The target was a SpoVG family protein from Eubacteriales.

Target sequence: MLLLVKNKNGELETRDMLDIDFNMKVEHIGKNQFVLRINKSLVYPDTFPTREAAQDQMLAIVDMRNQLEQEALGW

Starting nanobody, numbered sequentially along the chain: QVQLVESGGGLVQAGGSLRLSCAASGLRFSSLTMGWFRQAPGKEREFVAAISWRGSTDYADSVKGRFTISRDNSKNTQYLQMNSLKPEDTAVYYCAASVVFQPVGSELYGYWGQGTQVTVSS

Backbone model:
Amino acid sequence: MLLLVKNKNGELETRDMLDIDFNMKVEHIGKNQFVLRINKSLVYPDTFPTREAAQDQMLAIVDMRNQLEQEALGW
Amino acid sequence: QVQLVESGGGLVQAGGSLRLSCAASGLRFSSLTMGWFRQAPGKEREFVAAISWRGSTDYADSVKGRFTISRDNSKNTQYLQMNSLKPEDTAVYYCAASVVFQPVGSELYGYWGQGTQVTVSS
Repeated sequence: MLLLVKNKNGELETRDMLDIDFNMKVEHIGKNQFVLRINKSLVYPDTFPTREAAQDQMLAIVDMRNQLEQEALGW
Repeated sequence: QVQLVESGGGLVQAGGSLRLSCAASGLRFSSLTMGWFRQAPGKEREFVAAISWRGSTDYADSVKGRFTISRDNSKNTQYLQMNSLKPEDTAVYYCAASVVFQPVGSELYGYWGQGTQVTVSS
């Protein structure tokens, strides 16, 4: 399963979700503009109008990654 | 446990209409992009439509102007209104969900339903 991310140059990339080193945080970048950082190099490619919306998206990503990890391990 | 359940499939005459529903449970529905794929016998699964959590939509060229995707976050349900149906629309239709904002390819979807049959007869 692939995740669409934006790199340091603002370019869209796909990465396998199980290969990403996730270190996520929500960053405030302007009035009603929040970005979800995936790690030092990557951000989620869309912005959010509130911190809560970005946090909800982060949790949705965590849920899907946990599901994929369980499936990969045969749990 | 995550579950996507399609309904509304069936047999319809060409030129007719159907409305598919996909009810989601165990998901953060309002943070997901919802999509529809279809697969006819002997063919690869193909993208039909998607609707992001912001309500932006995307459609395969073969269905533009005939199909409309929508969502109701209060019911954790997405819909596919299919009008002007053609025999070529005959397929199993799959509900899918993604954490990706604009996912076209099936490899960008992490949750899948069991599918519902749509059959369009002459």

All structures and effects on binding described here were computed, and none was measured in a laboratory.

## Mutant 1

Against the target, E107K/Y109S was predicted to perform far worse than the starting design, the first baseline. In CDR3, E107 had packed against target L2 and shared a backbone hydrogen bond with it, while Y109 only grazed target M1. The mutant had no reliable pose, so the charge reversal and the lost ring could not be told apart as causes.

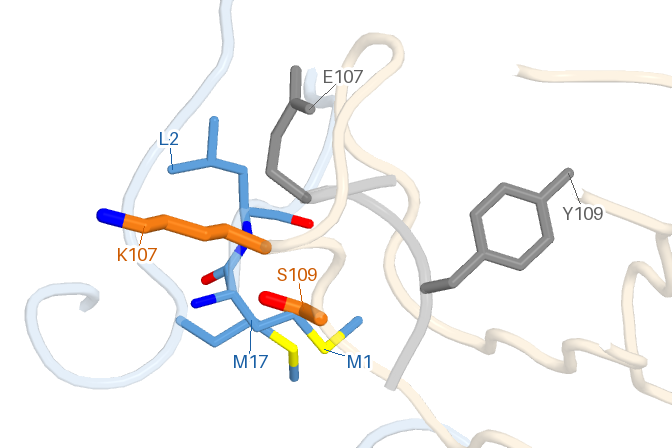
E107K/Y109S overlaid on the earlier pose near target M1, L2 and M17, with old side chains gray, new ones orange and target residues blue. Only one of the repeated predictions is pictured each time, with dashes for its possible hydrogen bonds; the description keeps to bonds found in a majority of the models.

## Mutant 2

S31K/L108Y was expected to bind far worse than the baseline, and its placement was uncertain. S31 in CDR1 had rested against target Q57, hydrogen-bonding through its backbone, and L108 in CDR3 had packed on target L2. Either larger side chain may have crowded its site.

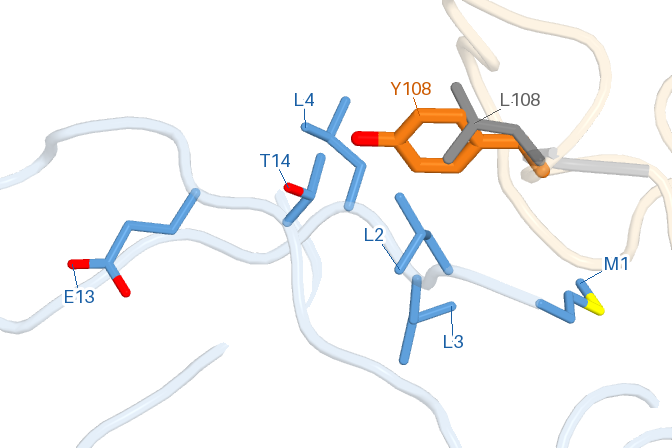
L108Y overlaid on the earlier pose beside target L2 and T14.

## Mutant 3

With L108F/Y111Q, the binder was predicted to grip the target better, and both CDR3 mutations entered the baseline. F108 kept the contact with target L2 and also reached T14, plausibly through its broader ring. Q111 gave up tyrosine's hydrogen bond to the backbone of target M64 but packed against both M64 and Q67. Binder V2 also gained a backbone hydrogen bond to target Q67.

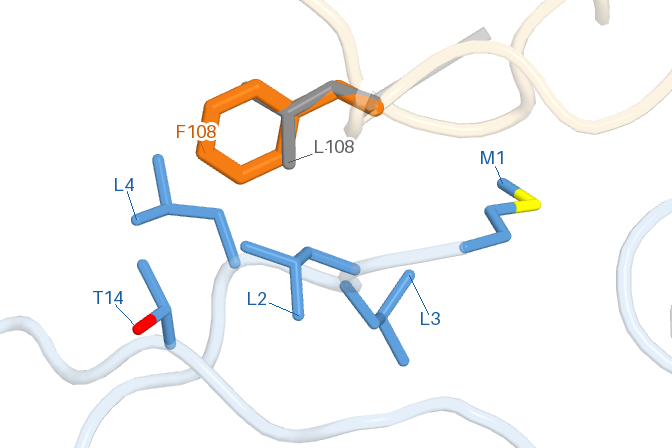
L108F beside target L2, L4 and T14.

## Mutant 4

S31Y/F101T/Q111Y sharply reduced predicted affinity and left no dependable pose. Binder S31 had lain against target Q57, and F101 in CDR3 had packed on target D46 with a backbone hydrogen bond to Y44. Since Q111Y merely restored a starting residue, the added bulk at 31 or the lost ring at 101 seemed likelier causes.

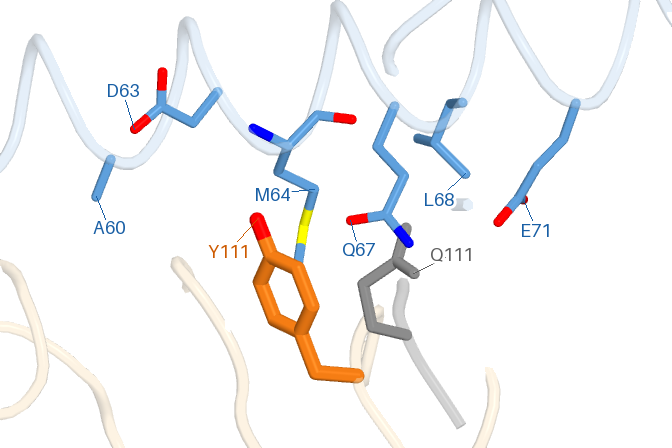
Q111Y near target M64, Q67 and L68.

## Mutant 5

R28Y/A97V/S98R fared far worse than the baseline in the prediction, with no trustworthy pose. R28 in CDR1 had packed on target L59 and A60 and formed a salt bridge with D63, which tyrosine could not replace. In CDR3, A97 and S98 had only brushed target M64, and S98 also M1, so enlarging them may have disturbed the loop.

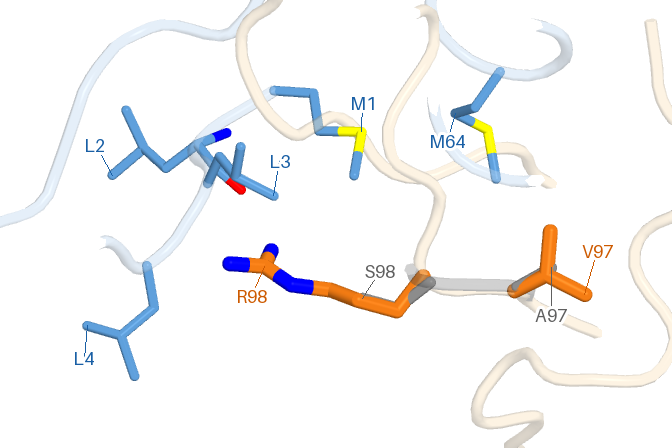
S98R and A97V overlaid on the earlier pose near target M1 and M64.

## Mutant 6

R54G was predicted to bind better and became the baseline. In CDR2, R54 had hydrogen-bonded to the backbone of target T47, whereas glycine made no lasting contact. The bond from binder V2 to target Q67 also disappeared. The contacts did not explain the gain, though glycine may have eased the loop's turn.

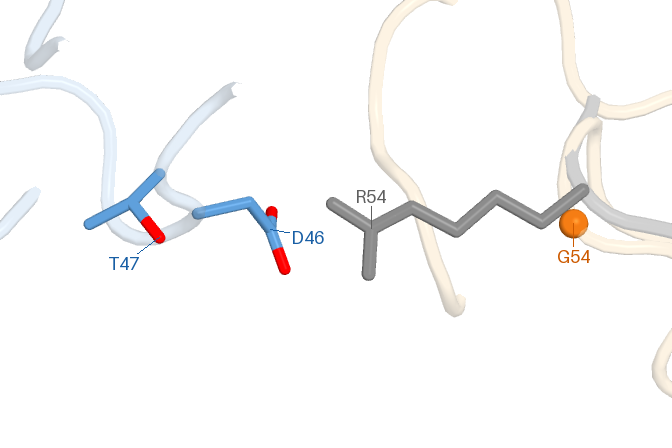
R54G beside target D46 and T47.

## Mutant 7

With W53N/E107G/G110A, the modelled grip was far weaker and the pose unresolved. W53 in CDR2 had packed on target Q57, E107 had paired with target L2, and G110 in CDR3 had skimmed target M1, M64 and L68. Losing the large ring, or changing CDR3 flexibility by moving a glycine, could have been responsible.

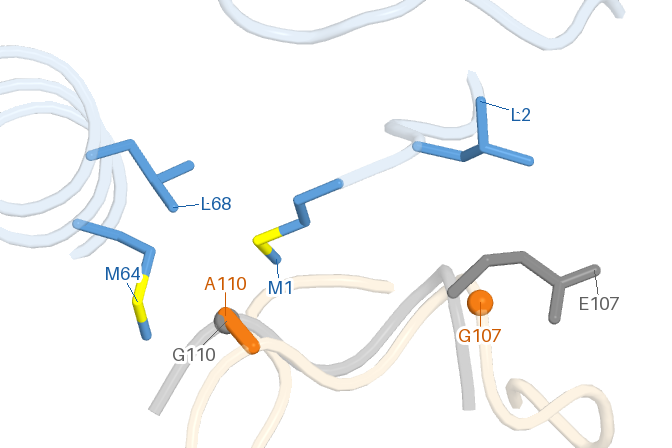
G110A and E107G near target M1, L2, M64 and L68.

## Mutant 8

S98L/V99F/V100M greatly lowered expected affinity, and no credible pose emerged. Binder V99 had nestled against target helix residues A60, I61 and M64, with backbone hydrogen bonds to Y44 and Q57. Its neighbor V100 had packed on target L3, while S98 made only glancing contact. Enlarging this whole CDR3 stretch probably overfilled a close-fitting site.

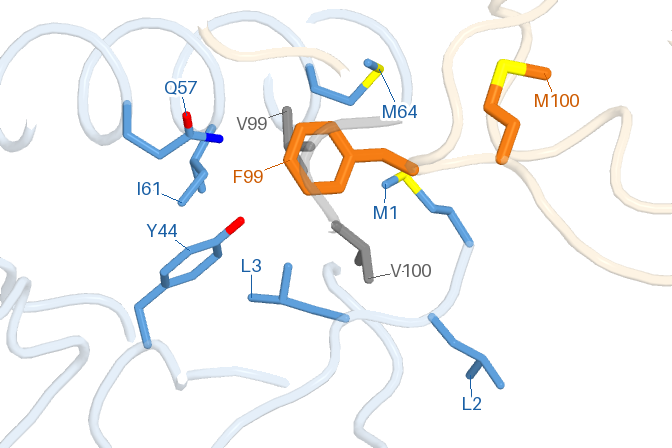
V99F and V100M overlaid on the earlier pose near target L3, Y44, Q57, I61 and M64.

## Mutant 9

Against the target, L27H/L32E/V100I was computed to do far worse than the baseline and could not be placed reliably. In CDR1, L27 had lightly touched target D63, and L32 target A60 and M64. A charge beside that nonpolar patch may have been costly, though the histidine or a larger residue against target L3 could also have contributed.

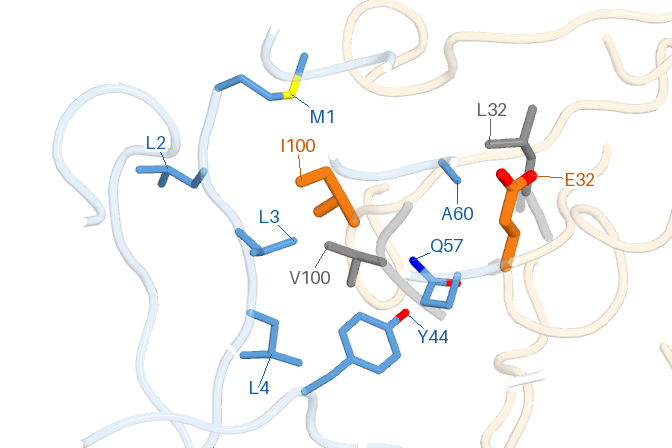
V100I and L32E near target L3, L4, Q57 and A60.

## Mutant 10

R28N/A97G/V100A was predicted to bind far worse, again without a settled pose. Binder R28 had packed on target L59 in this baseline, A97 had grazed target M64, and V100 had packed on target L3. Shortening these side chains presumably removed useful packing.

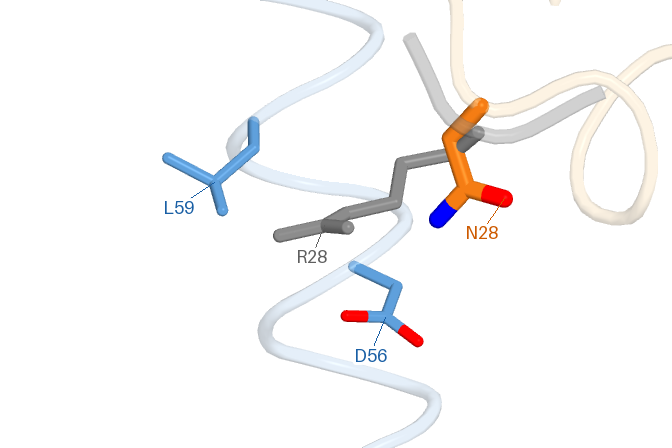
R28N overlaid on the earlier pose near target D56 and L59.

## Mutant 11

With W53Y/E107F, the binder was predicted to hold the target less well. Y53 kept the packing on target Q57 and added a hydrogen bond to Y44. F107 preserved both the packing and the backbone bond with target L2, showing that this modelled pairing did not require glutamate. The contacts offered no clear reason for the decline.

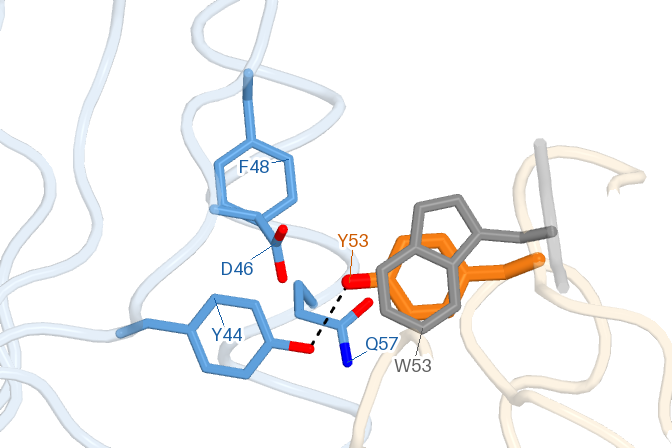
W53Y near target Y44, D46, F48 and Q57.

## Mutant 12

W53Y alone reduced predicted affinity, and the baseline stood. The tyrosine hydrogen-bonded to target Y44 and D46 and packed on Y44 and Q57, while binder V2 regained its bond to target Q67. The added contacts did not account for the loss; perhaps the new bonds only replaced ones to water.

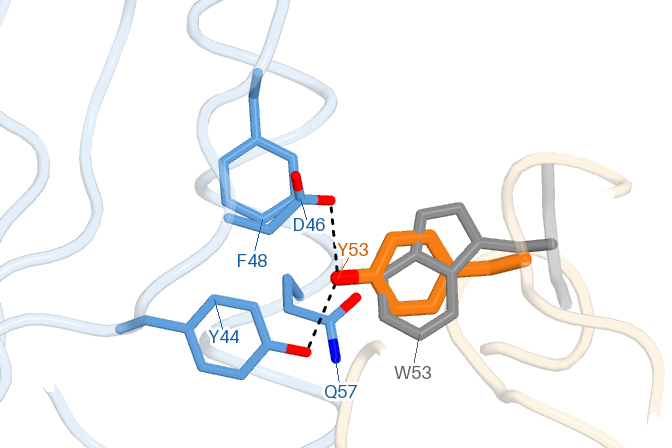
W53Y on its own beside target Y44, D46 and Q57.

## Mutant 13

S98L/F101R/F108Y performed far worse than the baseline in the model, with no convincing pose. Binder F101 had packed on target D46, F108 on target L2 and T14, and S98 had just reached target M1 and M64. Arginine could in principle have paired with D46, but any benefit was hidden. Every mutant that enlarged binder S98 lost its pose, though always with other mutations present.

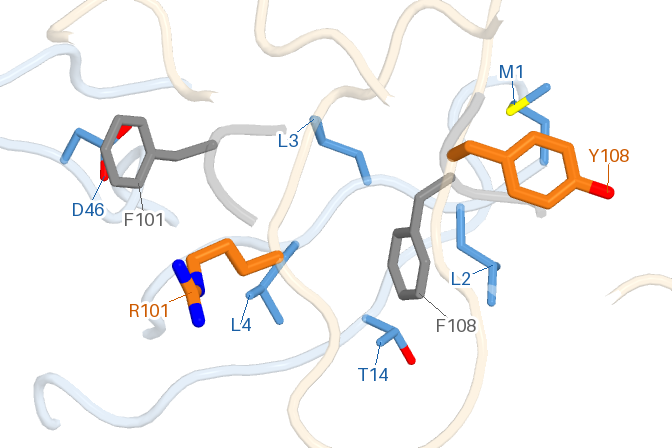
F108Y and F101R near target L2, T14 and D46.

## Mutant 14

W53Y/F101K/Q102F was expected to bind better, and all three mutations were carried forward. K101 kept the packing on target D46, added a salt bridge to it and made a backbone hydrogen bond to Y44. Y53 hydrogen-bonded to target Y44 and D46 while still packing on Q57. Position 102 in CDR3 had no stable contact before or after. Because W53Y alone had done worse, the new charge pair was the most plausible explanation, though it was never isolated.

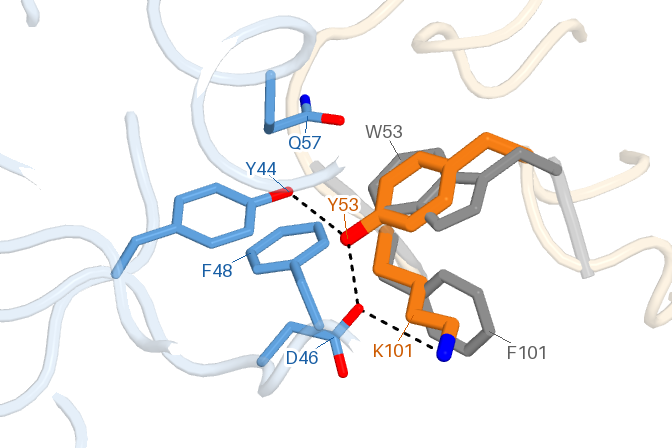
W53Y and F101K around target Y44, D46 and Q57.

## Mutant 15

With R28V/Y53F/F108Y, the predicted grip weakened. V28 packed on target D56, abandoning L59, A60 and the salt bridge to D63. F53 packed on target Y44 and Q57 but lacked the hydroxyl that had bonded to Y44 and D46, and binder K101 lost its salt bridge too. Y108 added a hydrogen bond to target T14 and binder L27 packed on target D63, apparently too little to compensate.

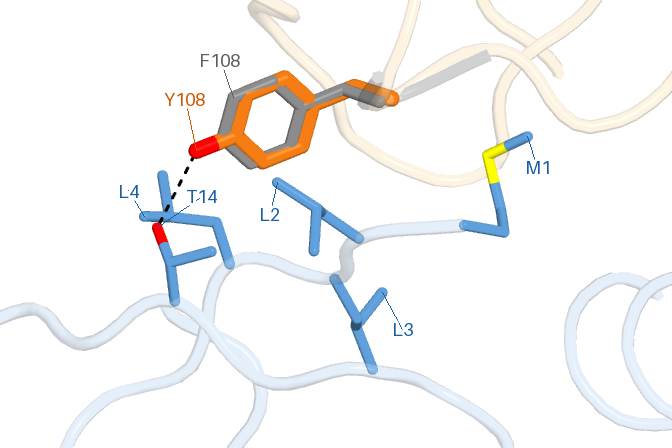
F108Y beside target L2, L3, L4 and T14.

## Mutant 16

F108I lowered computed affinity. Isoleucine still packed on target L2 but no longer reached T14, and the distant salt bridge between binder R28 and target D63 was lost. The ring's longer reach seemed to matter here.

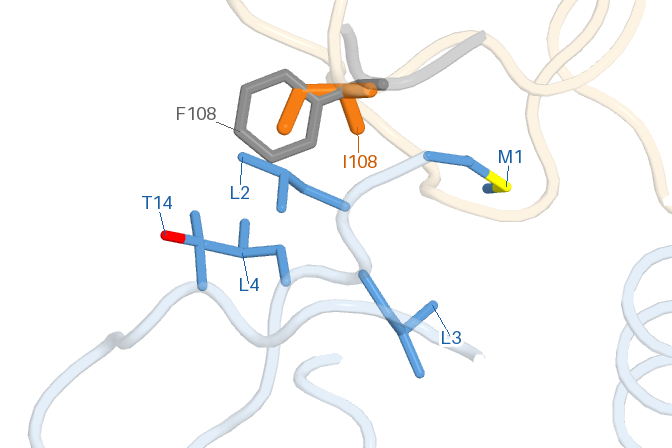
F108I near target L2 and T14.

## The final design and the target's preferences

Mutant 14 was the best overall, carrying W53Y/R54G/F101K/Q102F/L108F/Y111Q. It had a confidently modelled interface and was predicted to bind far better than the starting design.

Final sequence: QVQLVESGGGLVQAGGSLRLSCAASGLRFSSLTMGWFRQAPGKEREFVAAISYGGSTDYADSVKGRFTISRDNSKNTQYLQMNSLKPEDTAVYYCAASVVKFPVGSEFYGQWGQGTQVTVSS

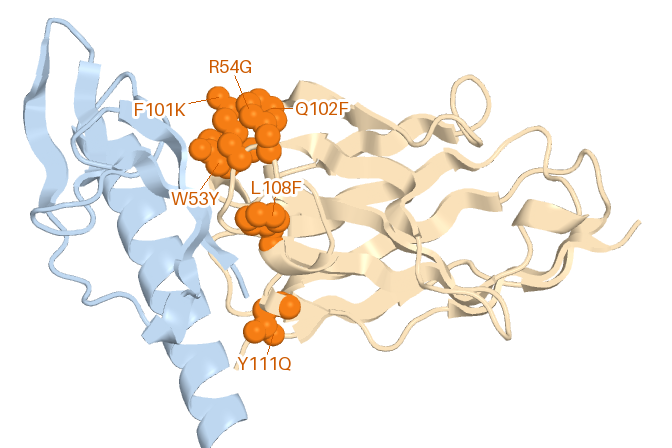
The final complex, with the target pale blue, the binder pale orange and side chains that differ from the start as orange spheres.

The predictions favored a compact, nonpolar CDR3 center, with binder V99 against target A60, I61 and M64 and V100 against target L3 and L4. Backbone hydrogen bonds anchored binder positions 31, 99 and 101 at target Q57 and Y44, and position 107 at target L2. Phenylalanine suited binder position 108 by spanning target L2 and T14, and Q111 lay along target M64 and Q67.

Around that center, the favored design matched target acids with positive side chains, R28 for D63 and K101 for D46. Binder Y53 was favored only alongside K101 and F102, and glycine was preferred to arginine at 54.

The predictions argued against isoleucine at binder position 108 and, less directly, against replacing R28, enlarging S31 or S98, or resizing A97, V99 or V100, all tested only in combinations. Extra hydrogen bonds alone did not guarantee better predicted binding.